# Tuning a nanobody against an SLH domain-containing protein

The target is an SLH domain-containing protein from Gammaproteobacteria, and the sequence used here may be a single domain of it.

Target sequence: MGGKCDVPQYYDIDFPRFDETAQQIAHATGCGIIGDTSLIGAIKPHPVKGYLTRREAVFMAIQGTSLKVTKQEPDTVTVE

Starting nanobody (VHH): QVQLVESVGGLVQPGDSLRLSCAASGPDFDRYSFAWFRQVPGKEREFVSHIFAGGASLYADSVEGRFTISRDSAKRTVYLQMNTLAPEDTAAYYCAARSVDLILGLEPEDYDSWGQGTLVTVSS

Modelled complex:
């Protein structure tokens, strides 16, 4: 299952907000991270560090939070 | 399908270090992520650490800063370096694997392949 969310790159992100973290993960990649930023954008994410696909980076970002990945497609990841 | 065999564990003193290894046989080592779990008798398996195919890692809060997971593609082996061991680290340690095509979480049921386990005892 290879899509735009499954292309790896190096991340070193330690932002205090999930919305900014998600935007940095997905920037210029074609991988969409879908979520209601009014509900989840201010949640403090886990730091994202290392060589990760975009999908893996989202998974790392939600560790230790109330966020969950609720849908996955080749080019999108939905978070609630 | 990957097959996993853990190294022999051991009996150590508090404060000691120990390195476990997990030999992974089968094709496509680089297409797997791996984890270590541990289990105290009478309790469910507990997540210890996970390593992604690219080498990035996650740790349970109870071991972060003390344990390091790593992988060596040439040797087809995953390692768990355990430093500053304490009696509460006493458990059977299990290596687990899953395909990188799925992101399912960090629960035991999210992993497809398991080693047989190896006992680590930290004396009091």
């Amino acid at each position: 299952m290879g899509g735009k969310c499954d292309v790896p790159q190096y991340y070193d992100i330690d932002f205090p907000r999930f919305d900014e973290t998600a935007q940095q993960i997905a920037h210029a990649t074609g991988c969409g991270i879908i979520g209601d930023t009014s509900l989840i954008g201010a949640i403090k994410p886990h730091p994202v560090k290392g060589y990760l696909t975009r999908r893996e980076a989202v998974f790392m970002a939600i560790q230790g939070t109330s966020l969950k990945v609720t849908k996955q497609e080749p080019d999108t990841v939905t978070v609630e | 399908q990957v097959q996993l065999v853990e190294s022999v564990g051991g009996l150590v003193q508090p404060g000691d270090s120990l390195r476990l290894s997990c030999a992974a046989s089968g094709p496509d080592f680089d297409r797997y992520s791996f984890a270590w779990f541990r289990q105290v008798p009478g309790k469910e398996r507990e997540f210890v650490s996970h390593i992604f195919a690219g080498g990035a890692s996650l740790y349970a809060d109870s071991v972060e800063g003390r344990f390091t997971i790593s992988r060596d593609s040439a040797k087809r082996t995953v390692y768990l370096q355990m430093n500053t061991l304490a009696p509460e680290d006493t458990a059977a340690y299990y290596c687990a694997a899953r395909s990188v095509d799925l992101i399912l979480g960090l629960e035991p049921e999210d992993y497809d392949s398991w080693g047989q386990g190896t006992l680590v005892t930290v004396s009091s």

The site centres on a target helix carrying Arg55, Glu56, Phe59 and Met60, bordered by strand residues such as Leu52 and Gln72 and by Gln63 in a loop. The nanobody approaches it with two binding loops, CDR2 and CDR3. Numbering is sequential along each chain rather than following an antibody scheme.

All structures and outcomes here are computed predictions, not laboratory measurements. Each mutant is made from, and compared with, the best nanobody so far, called the parent.

## 1. Ala56→Tyr

Problem: Could Ala56→Tyr weaken the interaction with the target?

Solution: Yes, it is predicted to weaken it greatly. Ala56, in CDR2, rests against target Gly50 and Leu52, whereas the mutant has no reliable binding pose. A spot that suits a methyl group may have no room for an aromatic ring.

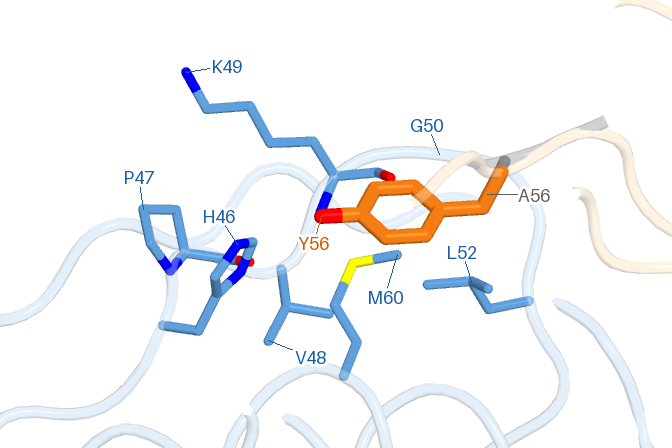
Ala56→Tyr laid onto the parent's pose, with the old side chain gray, the new one orange and target residues, including Gly50 and Leu52, blue. Here and below, any dashes link polar atoms that lie close in one sampled model; some don't hold up in repeat predictions, and the text doesn't count them.

## 2. Gly54→Ser + Leu106→Phe

Problem: Gly54→Ser + Leu106→Phe would impair recognition of the target. True?

Solution: True, predicted recognition is badly impaired. In the parent, Gly54 of CDR2 grazes target Tyr51, and Leu106 of CDR3 leans on target Phe59. The mutant cannot be placed with confidence. Both mutations add bulk, and either could be responsible.

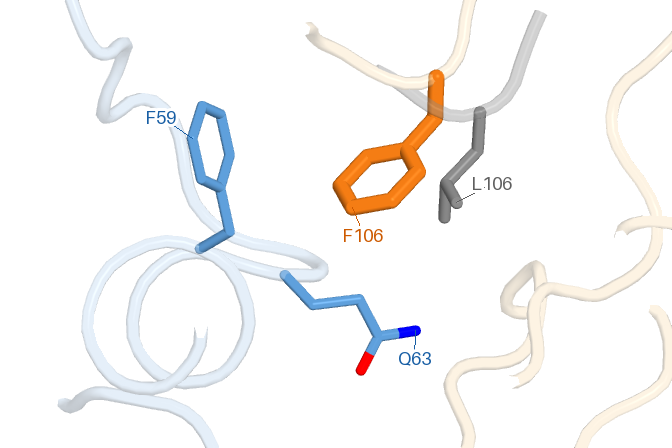
Leu106→Phe beside target Phe59 and Gln63.

## 3. Ile103→Leu + Gly105→Tyr

Problem: Would Ile103→Leu + Gly105→Tyr count as an affinity-maturing change?

Solution: No, it sharply erodes predicted affinity. In CDR3, Ile103 lies against target Arg55 and Phe59 and makes a backbone hydrogen bond to target Gln72, while Gly105 only brushes that phenylalanine. No dependable pose emerges for the mutant. Swapping a flexible glycine for tyrosine is the more drastic change, but its effect is not isolated.

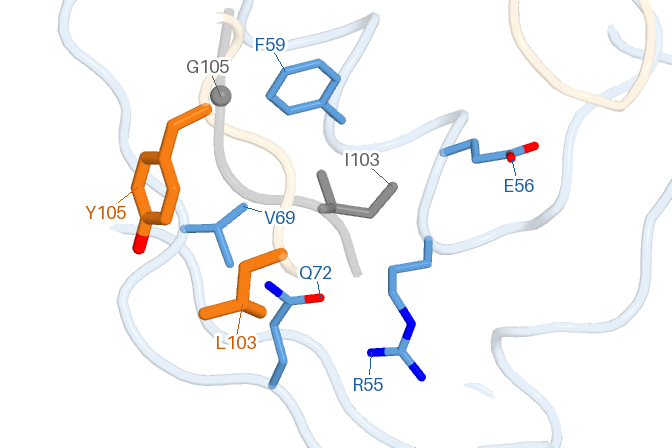
Ile103→Leu + Gly105→Tyr laid onto the parent's pose, near target Arg55, Phe59 and Gln72.

## 4. Ala56→Tyr + Gly105→Val

Problem: True or false: the Ala56→Tyr + Gly105→Val mutant would outperform the parent in binding the target.

Solution: False, it is expected to fall far short, and its placement is uncertain. Tyr56 has already done poorly alone, replacing the alanine beside target Gly50 and Leu52. Adding valine at binder position 105, near target Phe59, does not rescue it.

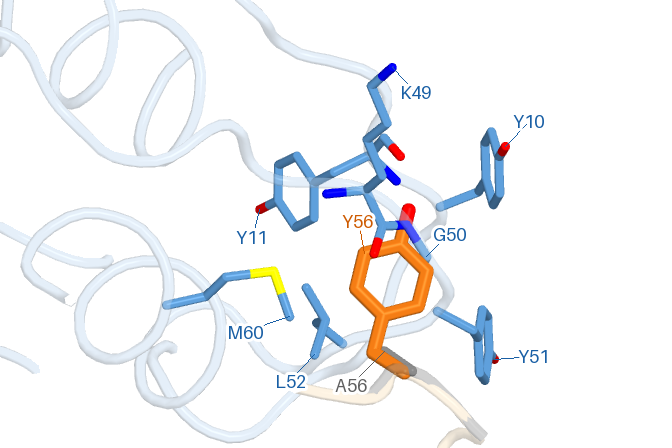
Ala56→Tyr laid onto the parent's pose, near target Gly50, Tyr51 and Leu52.

## 5. Ser57→Ala

Problem: If Ser57→Ala were made, would you call the result a stronger or weaker binder?

Solution: Stronger, by prediction, and this mutant becomes the parent. The CDR2 residue skims target Met60 both before and after, so the contacts do not explain the gain. Dropping the hydroxyl may suit the loop's shape or its nonpolar neighbour.

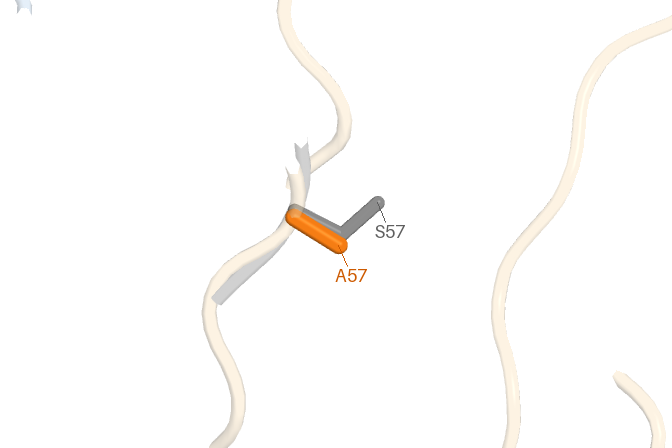
Ser57→Ala, with no target residue close enough to be drawn.

## 6. Ser33→Lys + Leu58→Gly

Problem: Could Ser33→Lys + Leu58→Gly weaken the interaction?

Solution: Yes, the modelled interaction is much weaker, with no trustworthy pose. Ser33, in CDR1, has no steady contact with the target, but Leu58, in CDR2, nestles against target Phe59, Met60 and Gln63. Removing that hydrophobic side chain is a plausible cause, though the new lysine may contribute.

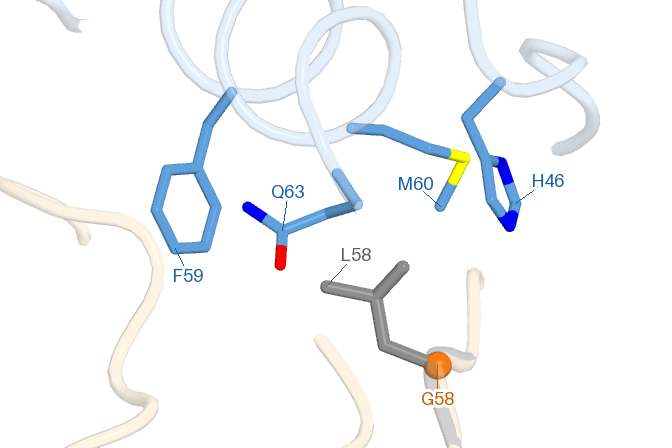
Leu58→Gly laid onto the parent's pose, near target Phe59, Met60 and Gln63.

## 7. Leu106→Val

Problem: Leu106→Val would impair recognition of the target. True?

Solution: True, recognition is predicted to suffer severely. Leu106 presses on target Phe59, whereas Val106 merely grazes target Gln63. Valine is also hydrophobic, but it is shorter and branches closer to the backbone, so it probably cannot reach the ring in this pose.

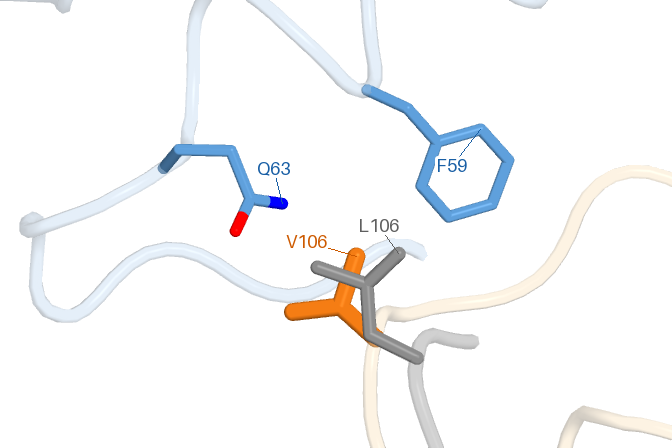
Leu106→Val beside target Phe59 and Gln63.

## 8. Ala56→Asn + Leu104→Tyr

Problem: Would Ala56→Asn + Leu104→Tyr mature affinity?

Solution: No, computed affinity drops steeply, and the pose becomes uncertain. The parent's Leu104, in CDR3, sits among target Arg55, Phe59, Val69 and Gln72, while Ala56 meets target Gly50 and Leu52. Both replacements are larger and more polar, so either might spoil a close fit.

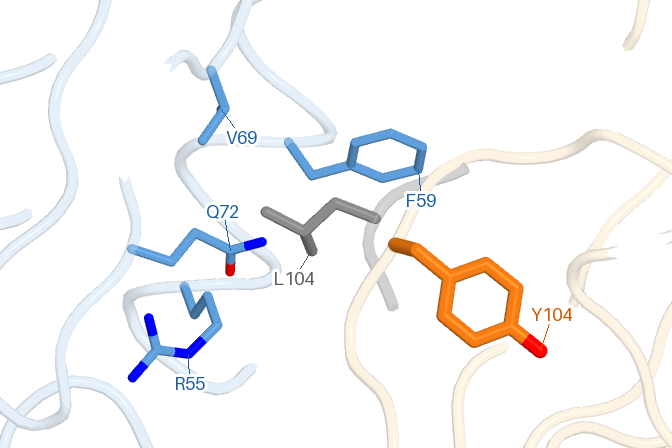
Leu104→Tyr laid onto the parent's pose, among target Arg55, Phe59, Val69 and Gln72.

## 9. Leu104→Asp

Problem: True or false: the Leu104→Asp mutant would bind better than the parent.

Solution: False, it is predicted to bind far worse, and no convincing pose remains. Target Arg55 might look like a salt-bridge partner, but the leucine also contacts target Phe59 and Val69. Burying a charge against those nonpolar groups probably costs more than the arginine could repay.

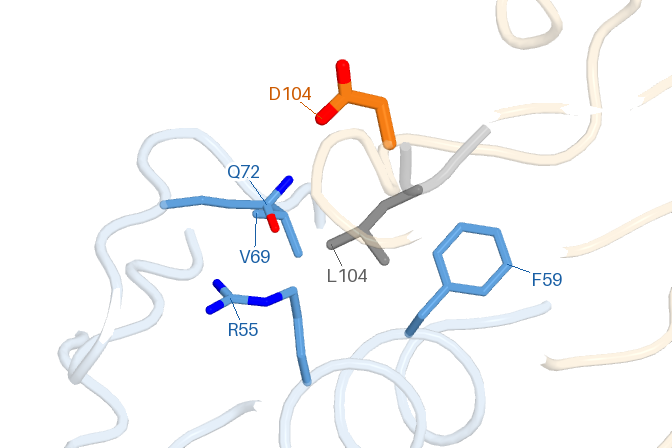
Leu104→Asp with target Arg55, Phe59, Val69 and Gln72.

## 10. Ala57→Trp

Problem: Would Ala57→Trp give a stronger or weaker binder?

Solution: Much weaker, according to the prediction. Ala57 makes only glancing contact with target Met60, and the tryptophan mutant finds no clear pose. Since alanine also beats serine, this position seems to prefer a side chain that is both small and nonpolar.

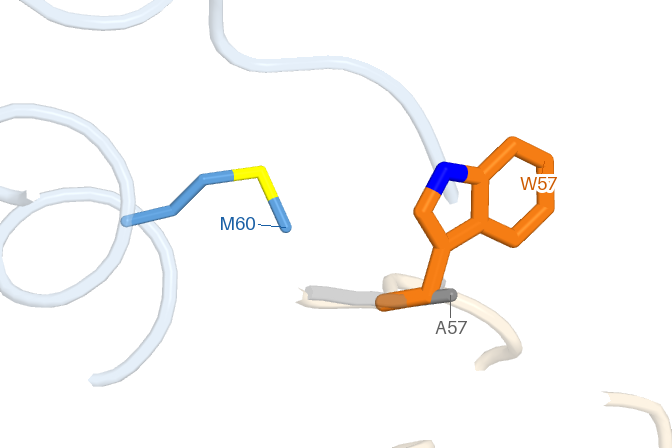
Ala57→Trp laid onto the parent's pose, near target Met60.

## 11. Leu58→Gly + Leu104→Ile

Problem: Could Leu58→Gly + Leu104→Ile weaken the interaction?

Solution: Yes, a large loss is expected, with no reliable placement. Glycine removes the side chain that meets target Phe59, Met60 and Gln63, while isoleucine reshapes the one beside target Arg55 and Val69. Both mutants containing Gly58 fare badly, which casts suspicion on it, although neither tests it alone.

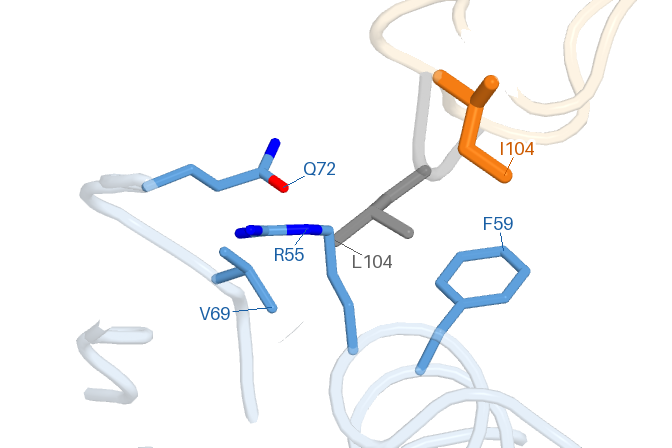
Leu104→Ile laid onto the parent's pose, among target Arg55, Phe59, Val69 and Gln72.

## 12. Gly54→Glu + Leu106→Asn

Problem: Gly54→Glu + Leu106→Asn would impair recognition. True?

Solution: True, modelled recognition is far poorer, and the pose is unresolved. Glutamate adds bulk and charge where glycine just reaches target Tyr51. Asparagine offers a polar amide where leucine covers target Phe59. Losing that nonpolar contact would fit the Val106 result, but the two effects cannot be separated.

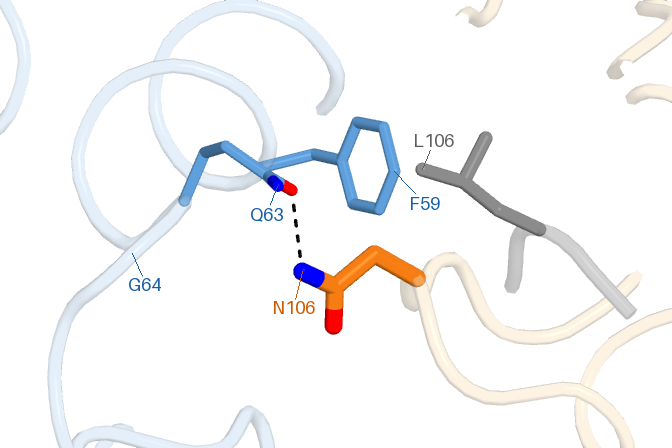
Leu106→Asn near target Phe59, Gln63 and Gly64.

## 13. Leu104→Pro + Leu106→Ile

Problem: Would Leu104→Pro + Leu106→Ile be considered affinity-maturing?

Solution: No, predicted affinity erodes heavily. Pro104 keeps target Arg55 and Phe59 and adds Glu56, but gives up Val69 and Gln72. Ile106 leaves target Phe59 and only brushes Gln63. Elsewhere, binder Phe52 also loses target Phe59, while binder Ile103 gains contact with target Gln72. Thinner coverage of the target's hydrophobic surface may outweigh the additions.

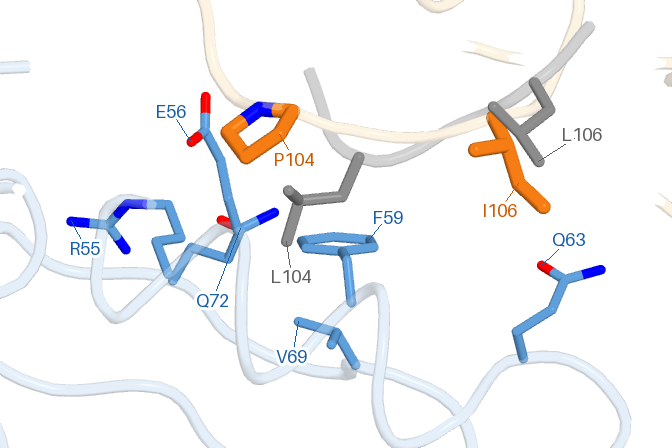
Leu104→Pro + Leu106→Ile with target Arg55, Glu56, Phe59, Gln63, Val69 and Gln72.

## 14. Ile103→Pro + Leu106→Ile

Problem: True or false: the Ile103→Pro + Leu106→Ile mutant would outperform the parent.

Solution: True, it is predicted to bind better, and both mutations join Ala57 in the new parent. Ile103, though engaged in the starting design, has no steady contact in the Ala57 parent. Pro103 settles against target Met1 and Gln72, while Ile106 lets go of target Phe59.

The pose shifts, and new hydrogen bonds appear: a backbone bond from binder Tyr59 to target Gln63, a bond from framework Glu64 to target His46, and one between the backbones of binder Asp101 and target Met1. In exchange, binder Phe52 loses target Phe59 and Met60, and binder Ala56 loses target Gly50. Proline may stiffen CDR3 in a shape that favors this arrangement, but the gain belongs to the pair.

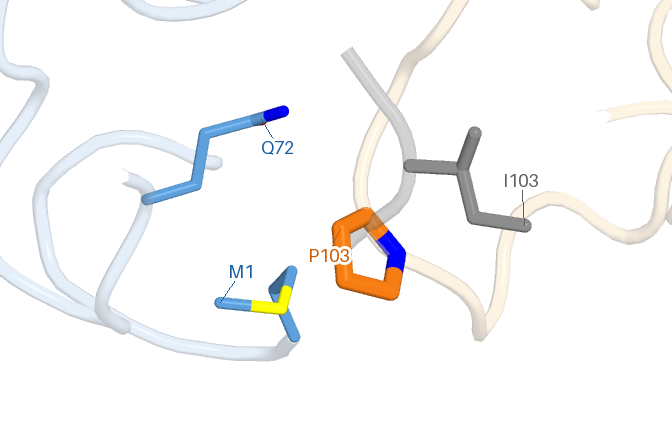
Ile103→Pro near target Met1 and Gln72, with the old binder laid onto the new pose.

## 15. Leu58→Tyr

Problem: If Leu58→Tyr were made, would the binder be stronger or weaker?

Solution: Far weaker, as modelled. Tyr58 still meets target Phe59 and Gln63 but loses the leucine's contact with target Met60. A flat ring apparently fits this surface less well than a branched aliphatic side chain.

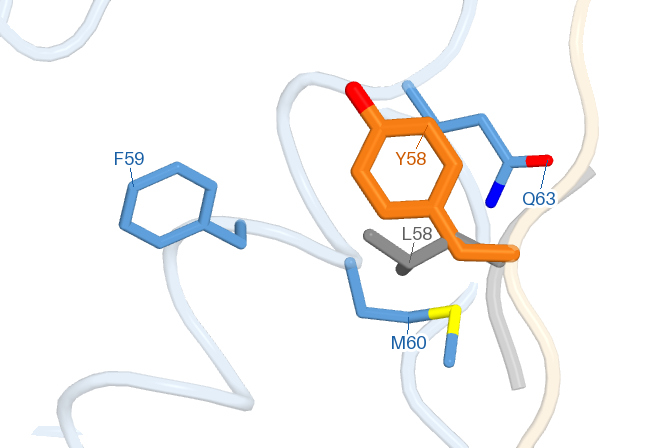
Leu58→Tyr beside target Phe59, Met60 and Gln63.

## 16. Ser33→Asn + Ala53→Thr

Problem: Could Ser33→Asn + Ala53→Thr weaken the interaction?

Solution: Unlikely; the pair is predicted to strengthen it, and both mutations are carried forward. Neither position 33 in CDR1 nor position 53 in CDR2 touches the target consistently, before or after, so direct contacts offer no explanation. The new polar side chains might help support the loops.

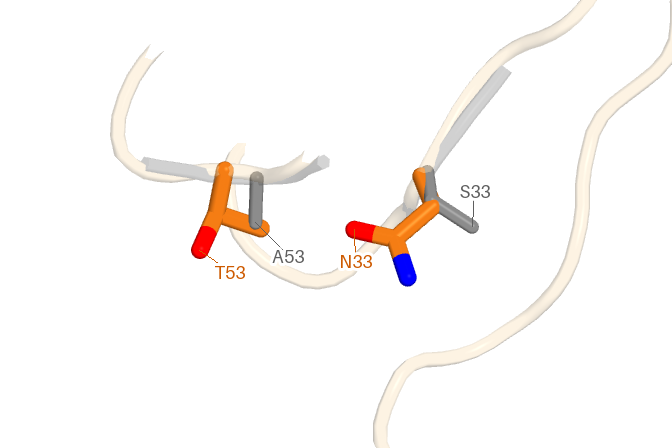
Ser33→Asn + Ala53→Thr, with no target residue near enough to be drawn.

## 17. Asp101→Leu + Leu104→Tyr

Problem: Asp101→Leu + Leu104→Tyr would impair recognition. True?

Solution: True, predicted recognition is much worse, so the parent stays. In CDR3, Leu101 rests on target Met1 without the aspartate's backbone hydrogen bond. Tyr104 contacts target Val69, abandoning the leucine's packing against target Arg55, Glu56 and Phe59 and its backbone bond to Gln72.

The pose moves, breaking the bonds from binder Tyr59 and Glu64 to target Gln63 and His46 and separating Pro103 from target Met1. Binder Phe52 regains target Met60, and binder Thr53 forms hydrogen bonds with target Glu56, but these apparently do not compensate.

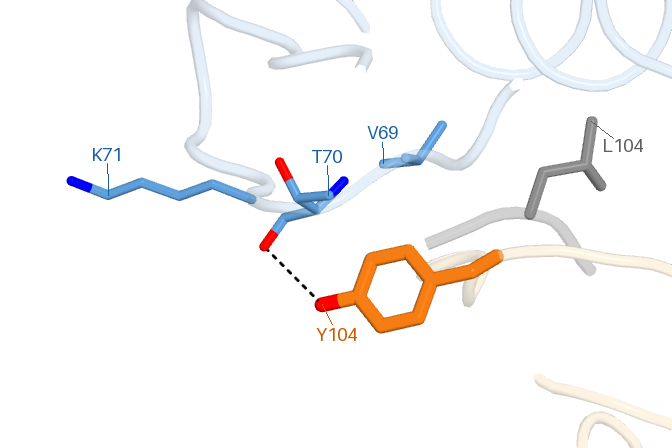
Leu104→Tyr near target Val69, Thr70 and Lys71, with the old binder laid onto the new pose.

## What this target wants from a binder

The best design is mutant 16, which carries Ser33→Asn + Ala53→Thr + Ser57→Ala + Ile103→Pro + Leu106→Ile. It is predicted to bind far better than the starting nanobody, and its interface is modelled with confidence.

Final sequence: QVQLVESVGGLVQPGDSLRLSCAASGPDFDRYNFAWFRQVPGKEREFVSHIFTGGAALYADSVEGRFTISRDSAKRTVYLQMNTLAPEDTAAYYCAARSVDLPLGIEPEDYDSWGQGTLVTVSS

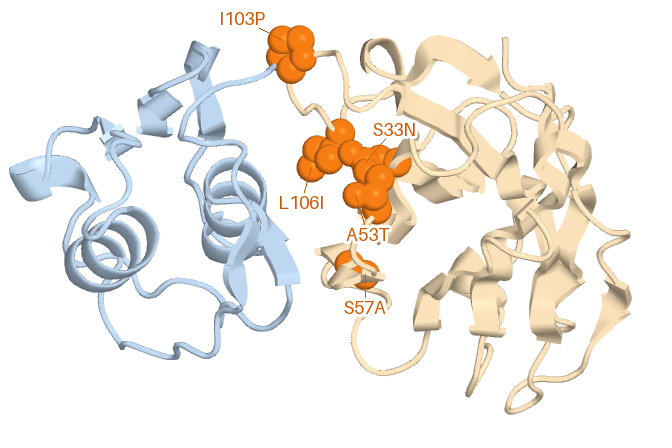
The final complex, with the target pale blue, the binder pale orange and side chains that differ from the start as orange spheres.

The predictions favor leucines at binder positions 58 and 104, both against target Phe59. Leu58 also covers target Met60 and Gln63, while Leu104 covers target Arg55 and Glu56 and makes a backbone hydrogen bond to Gln72. Alongside them, the binder's aromatic Phe52 meets target Leu52 and Glu56, and its small Ala56 rests on the same leucine.

Around this core, the favored pose sets binder Pro103 and the backbone of Asp101 against target Met1, with hydrogen bonds from binder Tyr59 to target Gln63 and from binder Glu64 to target His46. The predictions also reward changes with little direct contact: alanine at position 57, and Asn33 together with Thr53. Position 106 depends on context. Shortening leucine to valine is costly in the earlier pose, yet isoleucine paired with Pro103 does well without any steady contact.

The clearest things to avoid, judging by the single mutants, are large aromatic rings at binder positions 56, 57 and 58 and a negative charge at 104. Enlarging Gly54 or Gly105, cutting Leu58 to glycine and making other replacements at Leu104 also look unfavorable in the predictions, though that evidence comes only from paired mutations.